Interviewer: What is the target?

Designer: A bacterial hydrogenase formation chaperone of the HypC/HybG/HupF family. The site spans strands and nearby loops, mixing charged side chains with accessible backbone.

Interviewer: The target sequence is: MCLAVPLEIKEILDNERAVAIQGSAEMEINISLVENPAAGDFVIVHAGFAIETLDIIEAEARLDLFKEMTTE

The starting antibody Fv, numbered sequentially along each chain, is: VH: EVQLQQSGAELVKPGASVKLSCTASGFTLTRYSMHWVKQRPEQGLEWIGRILPKSGDTKYDPKFQGKATITADTSSNTAYLQLSSLTSEDTAVYYCARDTALKYWGQGTTLTVSS VL: DIVLTQSQKFMSTSVGDRVSVTCKASQNVGNDLAWYQQKPGQSPKALIYSASTRMSGVPDRFTGSGSGTDFTLTISNVQSEDLAEYFCQQNFGFPFTFGGGTKLEIK

Folding the sequences together gives this model.
Amino acid sequence: MCLAVPLEIKEILDNERAVAIQGSAEMEINISLVENPAAGDFVIVHAGFAIETLDIIEAEARLDLFKEMTTE
Amino acid sequence: EVQLQQSGAELVKPGASVKLSCTASGFTLTRYSMHWVKQRPEQGLEWIGRILPKSGDTKYDPKFQGKATITADTSSNTAYLQLSSLTSEDTAVYYCARDTALKYWGQGTTLTVSS
Amino acid sequence: DIVLTQSQKFMSTSVGDRVSVTCKASQNVGNDLAWYQQKPGQSPKALIYSASTRMSGVPDRFTGSGSGTDFTLTISNVQSEDLAEYFCQQNFGFPFTFGGGTKLEIK
């Protein structure tokens, strides 16, 4: 199972695009594959597409695992 | 067409509370962050805080913590700013705005706090 | 708080000229800077977001540039309707903050 680092939607650009962030990194993503995307949602991104939304508890858990893996 | 229609001017006494409204048209409130901004001539523009209407999550400038309460009613497509314990320092024009980059602004609501 | 400094409070120019309004951030804000125009008696209007992306309907004579700490709004071929106050604003970190404004006078 691959660890996917969640991104937060910072801003909705239109029906298909959003700006997503993780830390200081920003990227434009396609949101057409998820239901009712909104600013503040956490998403898993694959190949530039949001493919899943996460609740805050799940997003925090994945971010904690990512930080643990990258502390070296 | 994106529009933010704000409630009318308010004249209130010190110590009272007021609730200002911002009704969205041309978009669904739940998808976008909604922000409130205070403007006074000598103080410029001050960001008060924002709400994420889908989750109800809020952030405030510490200066407005305890003064301001931001809420949203997604069924009426309306965001609200409540200001409590009003003083003359709260006399200002208040704007609502949409998006993190504040891309769309309401027309402003003038609040006057006078004894 | 991230302080945005617009060192020029007032600027005077003529129709057809080119002017630059500067904004300096107290720390690196990446590209998370926006520019607003406020005409007398009106609400602010967004011109530029993400440092250089023009809002739809904004004339191409308005150009945003810079990143990090130093940002510039350039108005080419100034028109009489550009009489306004111009503000920068950062959305890199909470609380969001504005510059003090630059009043542009035409004539």
């Amino acid at each position: 199972m691959c660890l996917a680092v969640p991104l937060e939607i910072k801003e909705i650009l239109d029906n298909e695009r959003a700006v997503a962030i993780q830390g200081s990194a920003e990227m434009e993503i396609n949101i057409s594959l998820v239901e009712n995307p909104a600013a503040g949602d956490f998403v898993i991104v694959h190949a530039g597409f949001a493919i899943e939304t996460l609740d805050i508890i799940e997003a925090e858990a994945r971010l904690d695992l990512f930080k643990e893996m990258t502390t070296e | 067409e994106v529009q933010l229609q704000q409630s009318g001017a308010e004249l209130v006494k010190p110590g009272a509370s007021v609730k200002l409204s911002c009704t969205a048209s041309g978009f669904t409130l739940t998808r976008y962050s909604m922000h409130w901004v205070k403007q006074r001539p000598e103080q410029g523009l001050e960001w008060i805080g924002r709400i994420l209407p889908k989750s109800g999550d809020t952030k405030y400038d510490p200066k407005f913590q305890g003064k301001a309460t931001i809420t949203a009613d997604t069924s009426s497509n309306t965001a609200y700013l409540q200001l409590s314990s009003l003083t003359s320092e709260d006399t200002a024009v208040y704007y609502c705005a949409r998006d993190t980059a504040l891309k769309y602004w309401g027309q402003g609501t003038t609040l006057t706090v006078s004894s | 708080d991230i302080v945005l400094t617009q060192s020029q409070k007032f600027m005077s120019t003529s129709v057809g000229d080119r002017v630059s309004v500067t904004c300096k951030a107290s720390q690196n804000v990446g590209n998370d800077l926006a520019w607003y125009q406020q005409k007398p008696g009106q609400s602010p209007k967004a011109l530029i977001y993400s440092a250089s992306t023009r809002m739809s309907g904004v004339p191409d004579r308005f150009t945003g540039s810079g990143s990090g700490t130093d940002f510039t709004l350039t108005i080419s071929n100034v028109q009489s309707e550009d009489l306004a106050e111009y503000f920068c604003q950062q959305n890199f970190g909470f609380p969001f903050t504005f510059g003090g404004g630059t009043k542009l006078e035409i004539k």

How should we read the results?

Designer: Every structure and binding effect here is computed, not measured. Each trial is compared with the parent sequence, the best design so far, which changes only when I say so.

Interviewer: Heavy-chain Tyr32 rests against target Ile12. Is Y32W expected to enhance or reduce affinity?

Designer: Expected to reduce it. No reliable pose emerges; tryptophan may be too bulky here.

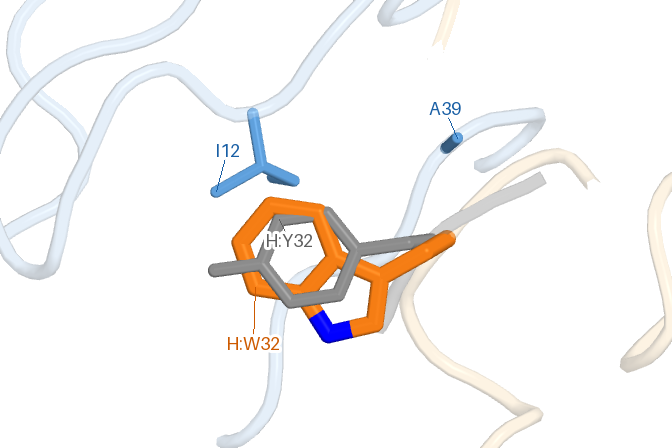
Heavy-chain Y32W near target Ile12 and Ala39, with the old side chain gray, the new orange and target residues blue. Dashes in these pictures mark polar contacts in a single prediction; the description keeps to bonds found in a majority of the models.

Interviewer: Heavy-chain Lys103 forms a salt bridge with target Glu11. What's K103N likely to do to binding?

Designer: Likely diminish it. The placement becomes uncertain, plausibly because neutral asparagine cannot pair charges with Glu11.

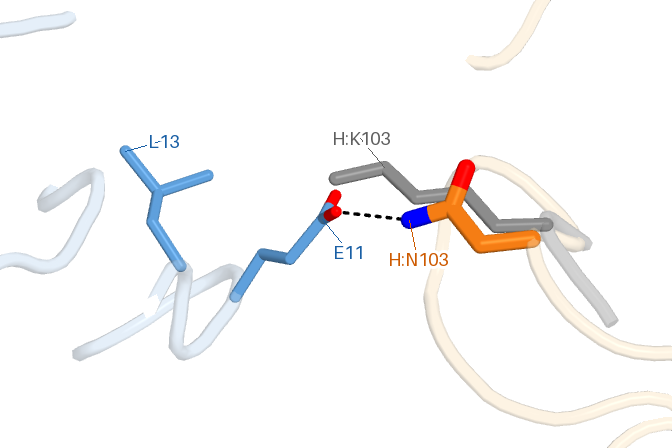
Heavy-chain K103N near target Glu11 and Leu13.

Interviewer: Heavy-chain Lys54 touches target Ala38 and Asp41, forming a salt bridge with the latter. Does K54G push predicted affinity up or down?

Designer: Down, with no dependable pose. Glycine offers neither charge nor side-chain packing, which probably explains it.

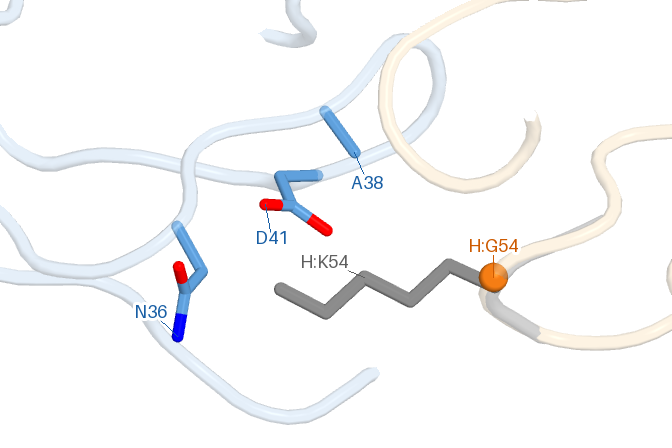
Heavy-chain K54G overlaid on the parent pose, near target Asn36, Ala38 and Asp41.

Interviewer: Heavy-chain Thr100 and light-chain Asn91 both hydrogen-bond to target Lys10, and Thr100 also lies against it. Is T100A with N91S a predicted upgrade?

Designer: Yes, and it becomes the parent sequence. Ala100's backbone bonds to target Glu11, Ser91's backbone keeps a bond to Lys10, and heavy-chain Lys54 leaves target Ala38. Smaller side chains may let the loops settle better, but neither swap can be credited alone.

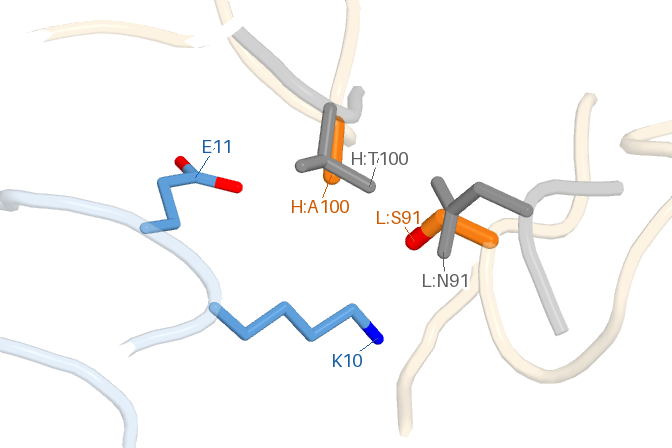
Heavy-chain T100A and light-chain N91S near target Lys10 and Glu11.

Interviewer: Heavy-chain Asp99 sits against target Glu11 despite their like charges, and light-chain Phe92 grazes target Lys10 and Ser24. Does D99T with F92P strengthen the modelled hold?

Designer: No, predicted binding gets far weaker, with no trustworthy pose. Proline may distort its loop, or Asp99 may matter; the pair leaves that open.

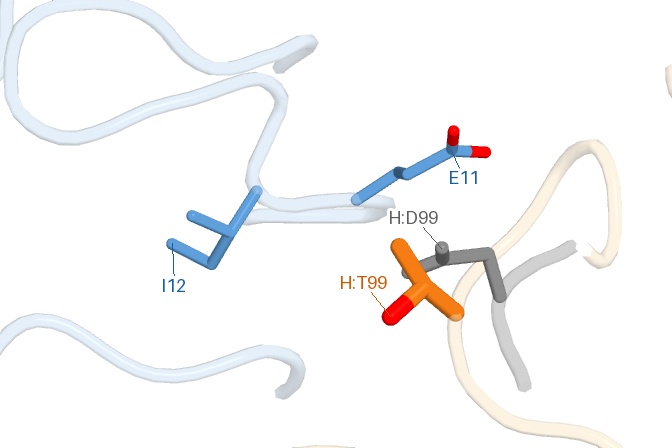
Heavy-chain D99T overlaid on the parent pose, near target Glu11 and Ile12.

Interviewer: Heavy-chain Lys54 pairs with target Asp41, and light-chain Asp32 with target Lys10, close to Glu26. Is K54T with D32E expected to enhance or reduce affinity?

Designer: Expected to reduce it sharply, leaving the arrangement unresolved. Threonine removes a positive charge, and the longer glutamate might approach Glu26. Either could contribute.

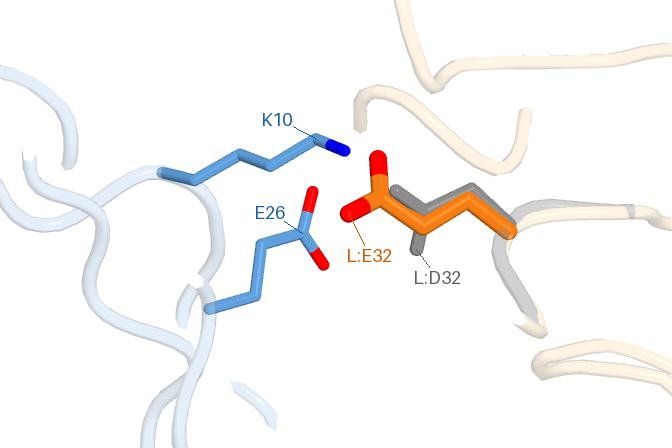
Light-chain D32E overlaid on the parent pose, near target Lys10 and Glu26.

Interviewer: Heavy-chain Lys103 pairs with target Glu11, and light-chain Ser91's backbone bonds to target Lys10. What are K103D and S91R together likely to do?

Designer: Likely diminish binding greatly. No convincing pose remains, perhaps because each swap puts like charges together.

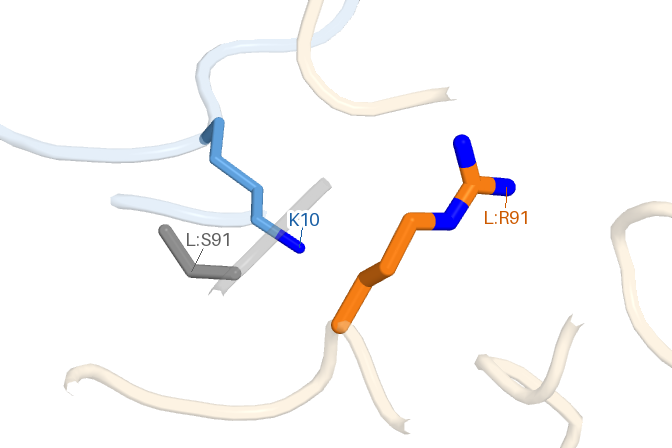
Light-chain S91R near target Lys10.

Interviewer: Back to heavy-chain Asp99, beside target Glu11. Does D99R alone push predicted affinity up or down?

Designer: Far down, without a reliable pose. Charge alone would suggest the opposite, so the contacts don't explain it. Arginine may not fit, or aspartate may support the loop's shape.

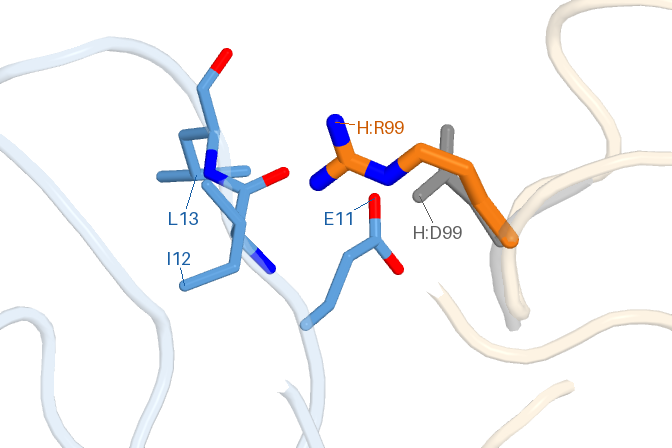
Heavy-chain D99R overlaid on the parent pose, near target Glu11, Ile12 and Leu13.

Interviewer: Heavy-chain Asp99 and Lys103 both meet target Glu11. Is D99G with K103D a predicted upgrade?

Designer: No, a large downgrade, with the placement in doubt. An acid replaces Glu11's positive partner and glycine may loosen the loop, though their effects can't be separated.

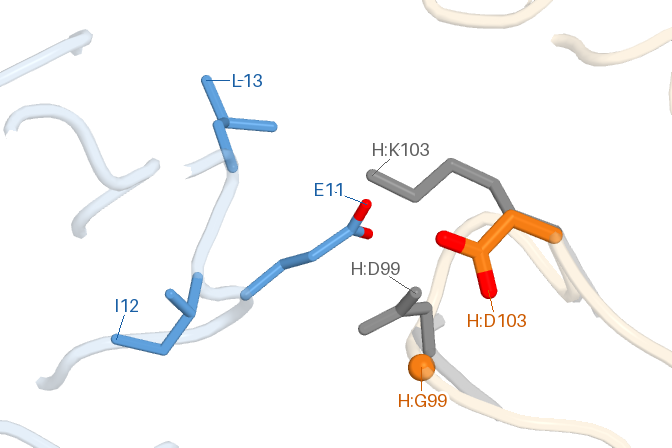
Heavy-chain D99G and K103D overlaid on the parent pose, near target Glu11, Ile12 and Leu13.

Interviewer: Heavy-chain Leu52 lies against target Ala39. Does L52Y strengthen the modelled hold?

Designer: Yes, predicted binding strengthens, and this becomes the parent sequence. Tyr52 covers target Glu8, Ala39 and Gly40 and hydrogen-bonds to Glu8. Heavy-chain Lys54 gains a bond to target Asn36's backbone, while heavy-chain Ala101 loses its backbone bond to target Glu11. The broad ring and its hydroxyl probably drive the gain.

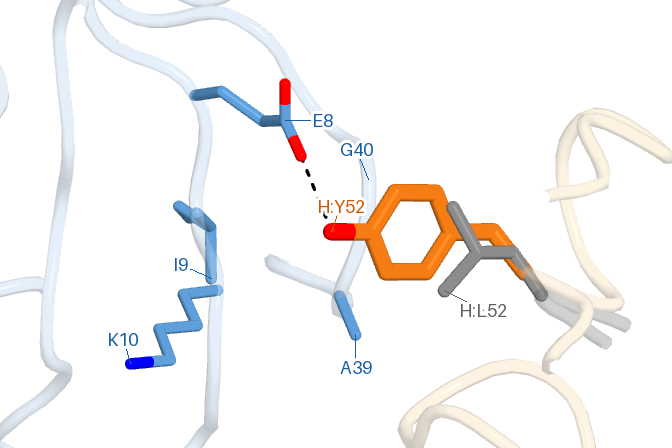
Heavy-chain L52Y near target Glu8, Ile9, Lys10, Ala39 and Gly40.

Interviewer: Heavy-chain Asp99 still touches target Glu11, and Lys103 still pairs with it. Is D99R with K103L expected to enhance or reduce affinity?

Designer: Expected to reduce it heavily, with no credible pose. Moving the positive charge to position 99 apparently cannot replace the original arrangement.

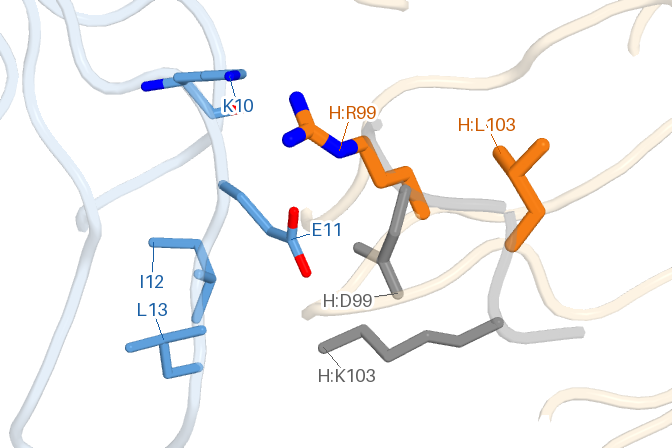
Heavy-chain D99R and K103L overlaid on the parent pose, near target Lys10, Glu11, Ile12 and Leu13.

Interviewer: Heavy-chain Ala101 only brushes target Glu11, as light-chain Phe92 does target Lys10 and Ser24. What's A101V with F92L likely to do to binding?

Designer: Likely diminish it. Val101 presses against Glu11, while Leu92 skims Lys10, Ser24 and Glu26. A nonpolar group may suit the acid poorly, but either swap could be responsible.

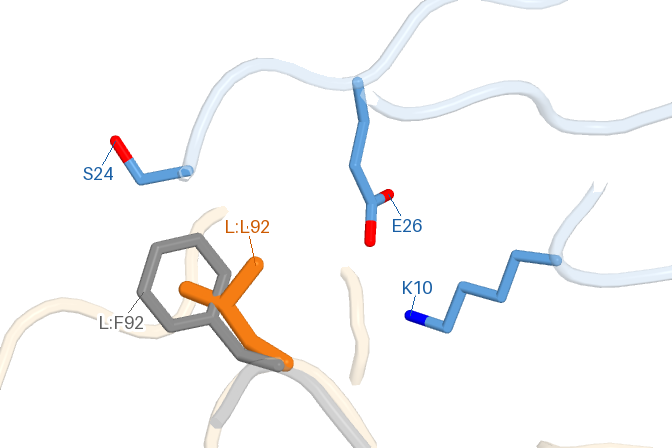
Light-chain F92L near target Lys10, Ser24 and Glu26.

Interviewer: With heavy-chain Ala101 just reaching target Glu11, does A101K push predicted affinity up or down?

Designer: Far down. Lys101 forms a salt bridge with Glu11, but light-chain Asp32 loses its own with target Lys10. The long side chain may shift the interface, costing more than it adds.

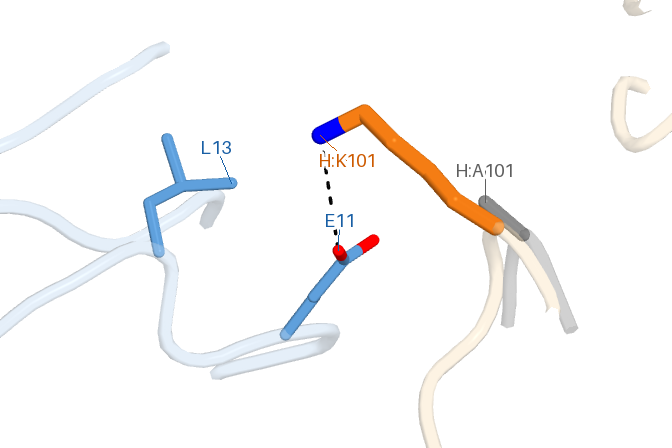
Heavy-chain A101K near target Glu11 and Leu13.

Interviewer: Heavy-chain Tyr52 bonds to target Glu8 and covers Ala39 and Gly40; heavy-chain Asp99 adjoins target Glu11. Is Y52H with D99N a predicted upgrade?

Designer: No, a downgrade. His52 keeps Ala39 and Gly40 but loses Glu8, and Asn99 still touches Glu11. Heavy-chain Ala100 trades contact with target Lys10 for a backbone bond to Glu11. Losing Glu8 is a plausible cause, though not an isolated one.

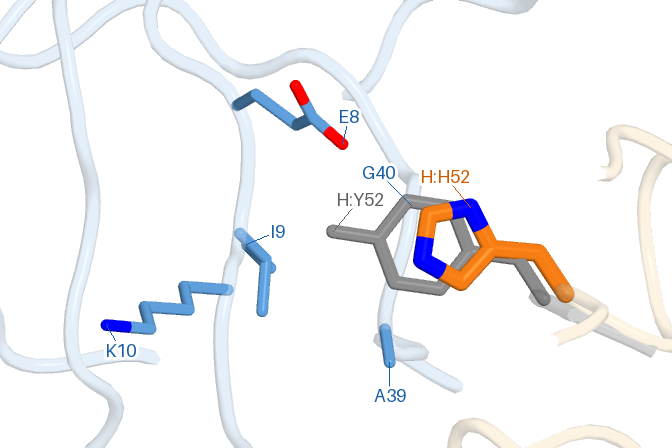
Heavy-chain Y52H near target Glu8, Ile9, Lys10, Ala39 and Gly40.

Interviewer: Heavy-chain Tyr32 contacts target Ile12, and heavy-chain Asp99 contacts target Glu11. Does Y32Q with D99N strengthen the modelled hold?

Designer: No, predicted binding gets much weaker and the pose becomes unreliable. Asn99 allowed a pose in the previous trial, so I suspect the loss of the ring against Ile12.

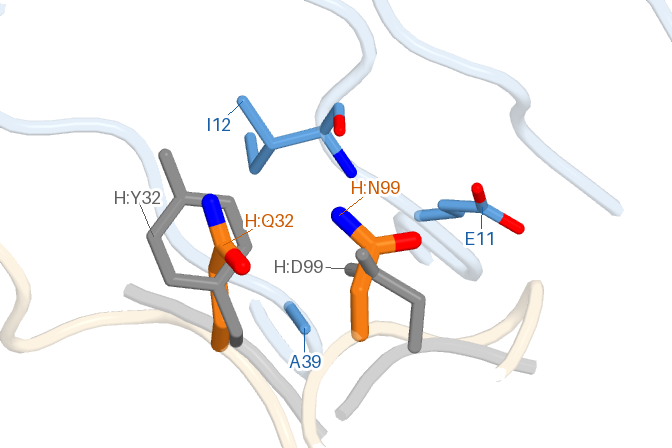
Heavy-chain D99N and Y32Q overlaid on the parent pose, near target Glu11, Ile12 and Ala39.

Interviewer: Heavy-chain Ala101 still has only glancing contact with target Glu11. Is A101S expected to enhance or reduce affinity?

Designer: Expected to enhance it, so it joins the parent sequence. Ser101 hydrogen-bonds to Glu11 through both backbone and side chain. It seems to supply a polar partner without valine's branching or lysine's length.

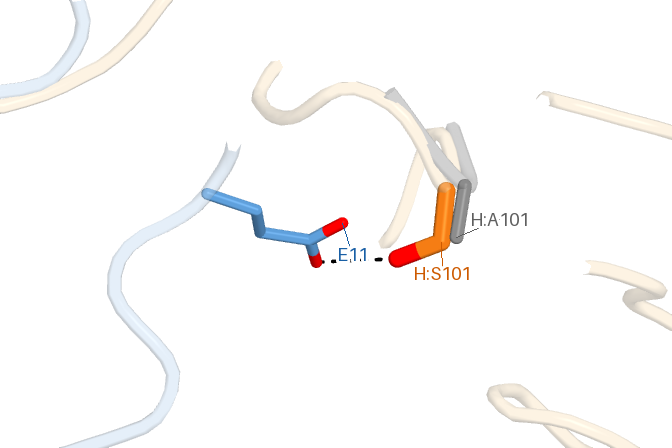
Heavy-chain A101S near target Glu11.

Interviewer: Light-chain Phe92 now grazes just target Lys10. What's F92Y likely to do to binding?

Designer: Likely nothing much, so Phe92 stays. Tyr92 only skims Lys10 and target Ser24, and its hydroxyl apparently finds no useful partner.

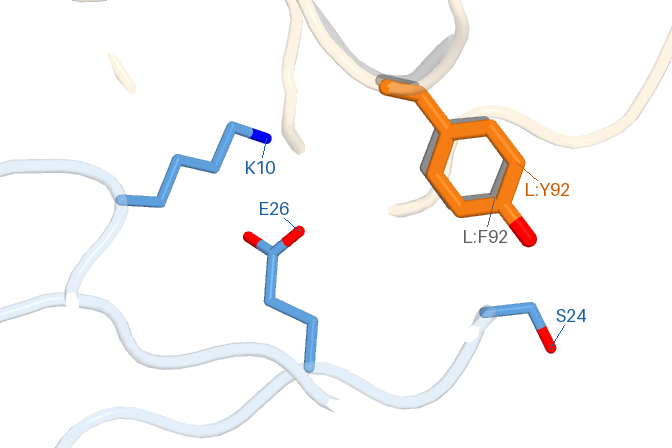
Light-chain F92Y near target Lys10, Ser24 and Glu26.

Interviewer: Light-chain Asp32 pairs with target Lys10 while sitting near the like-charged Glu26. Does D32Y push predicted affinity up or down?

Designer: Far down, with no dependable pose. Losing the salt bridge and adding bulk probably outweigh any relief from repulsion.

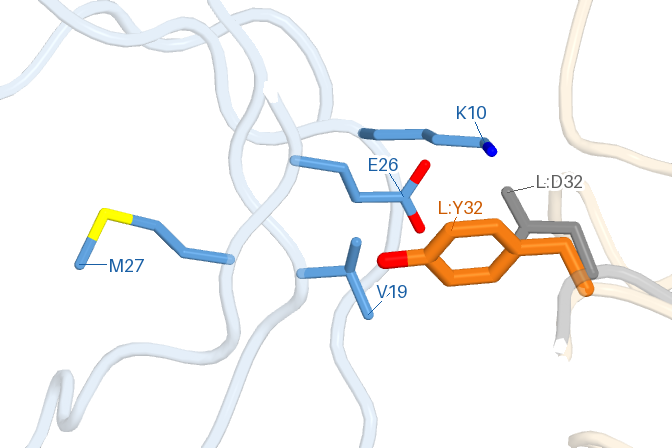
Light-chain D32Y overlaid on the parent pose, near target Lys10, Val19, Glu26 and Met27.

Interviewer: Which design comes out best overall?

Designer: The one with heavy-chain L52Y, T100A and A101S plus light-chain N91S. It is predicted to bind far better than the start, with a confidently modelled interface. Its sequence is: VH: EVQLQQSGAELVKPGASVKLSCTASGFTLTRYSMHWVKQRPEQGLEWIGRIYPKSGDTKYDPKFQGKATITADTSSNTAYLQLSSLTSEDTAVYYCARDASLKYWGQGTTLTVSS VL: DIVLTQSQKFMSTSVGDRVSVTCKASQNVGNDLAWYQQKPGQSPKALIYSASTRMSGVPDRFTGSGSGTDFTLTISNVQSEDLAEYFCQQSFGFPFTFGGGTKLEIK

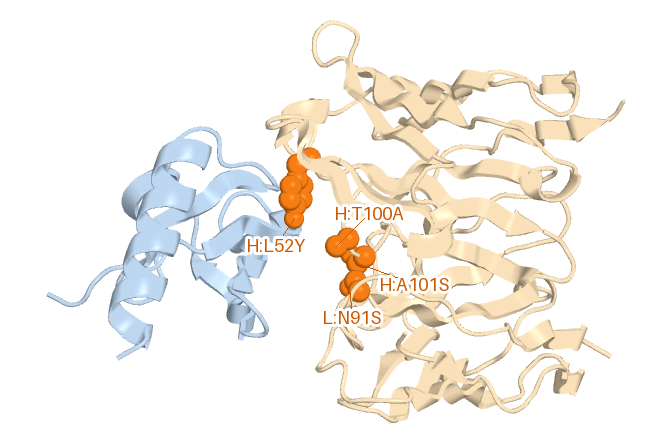
The final complex, with target pale blue, binder pale orange and side chains that differ from the start as orange spheres.

Interviewer: So what does this target want from a binder?

Designer: The predictions favor keeping three salt bridges: heavy-chain Lys103 to target Glu11, heavy-chain Lys54 to target Asp41, and light-chain Asp32 to target Lys10. They favor tyrosine at heavy-chain 32, against target Ile12, and at heavy-chain 52, reaching target Glu8. Heavy-chain Arg31, never varied, bonds to the backbone of target Pro37 and Ala39.

Around target Lys10 and Glu11, they favor small residues: serine at heavy-chain 101 and, as a pair, heavy-chain Ala100 and light-chain Ser91. Light-chain 92 accepts either phenylalanine or tyrosine.

They disfavor removing or reversing the paired charges, enlarging heavy-chain 32 to tryptophan, and putting long positive side chains at heavy-chain 99 or 101. Every trial replacing heavy-chain Asp99 fares worse, though only arginine appears alone, so the predictions favor keeping that aspartate despite its like-charged neighbor.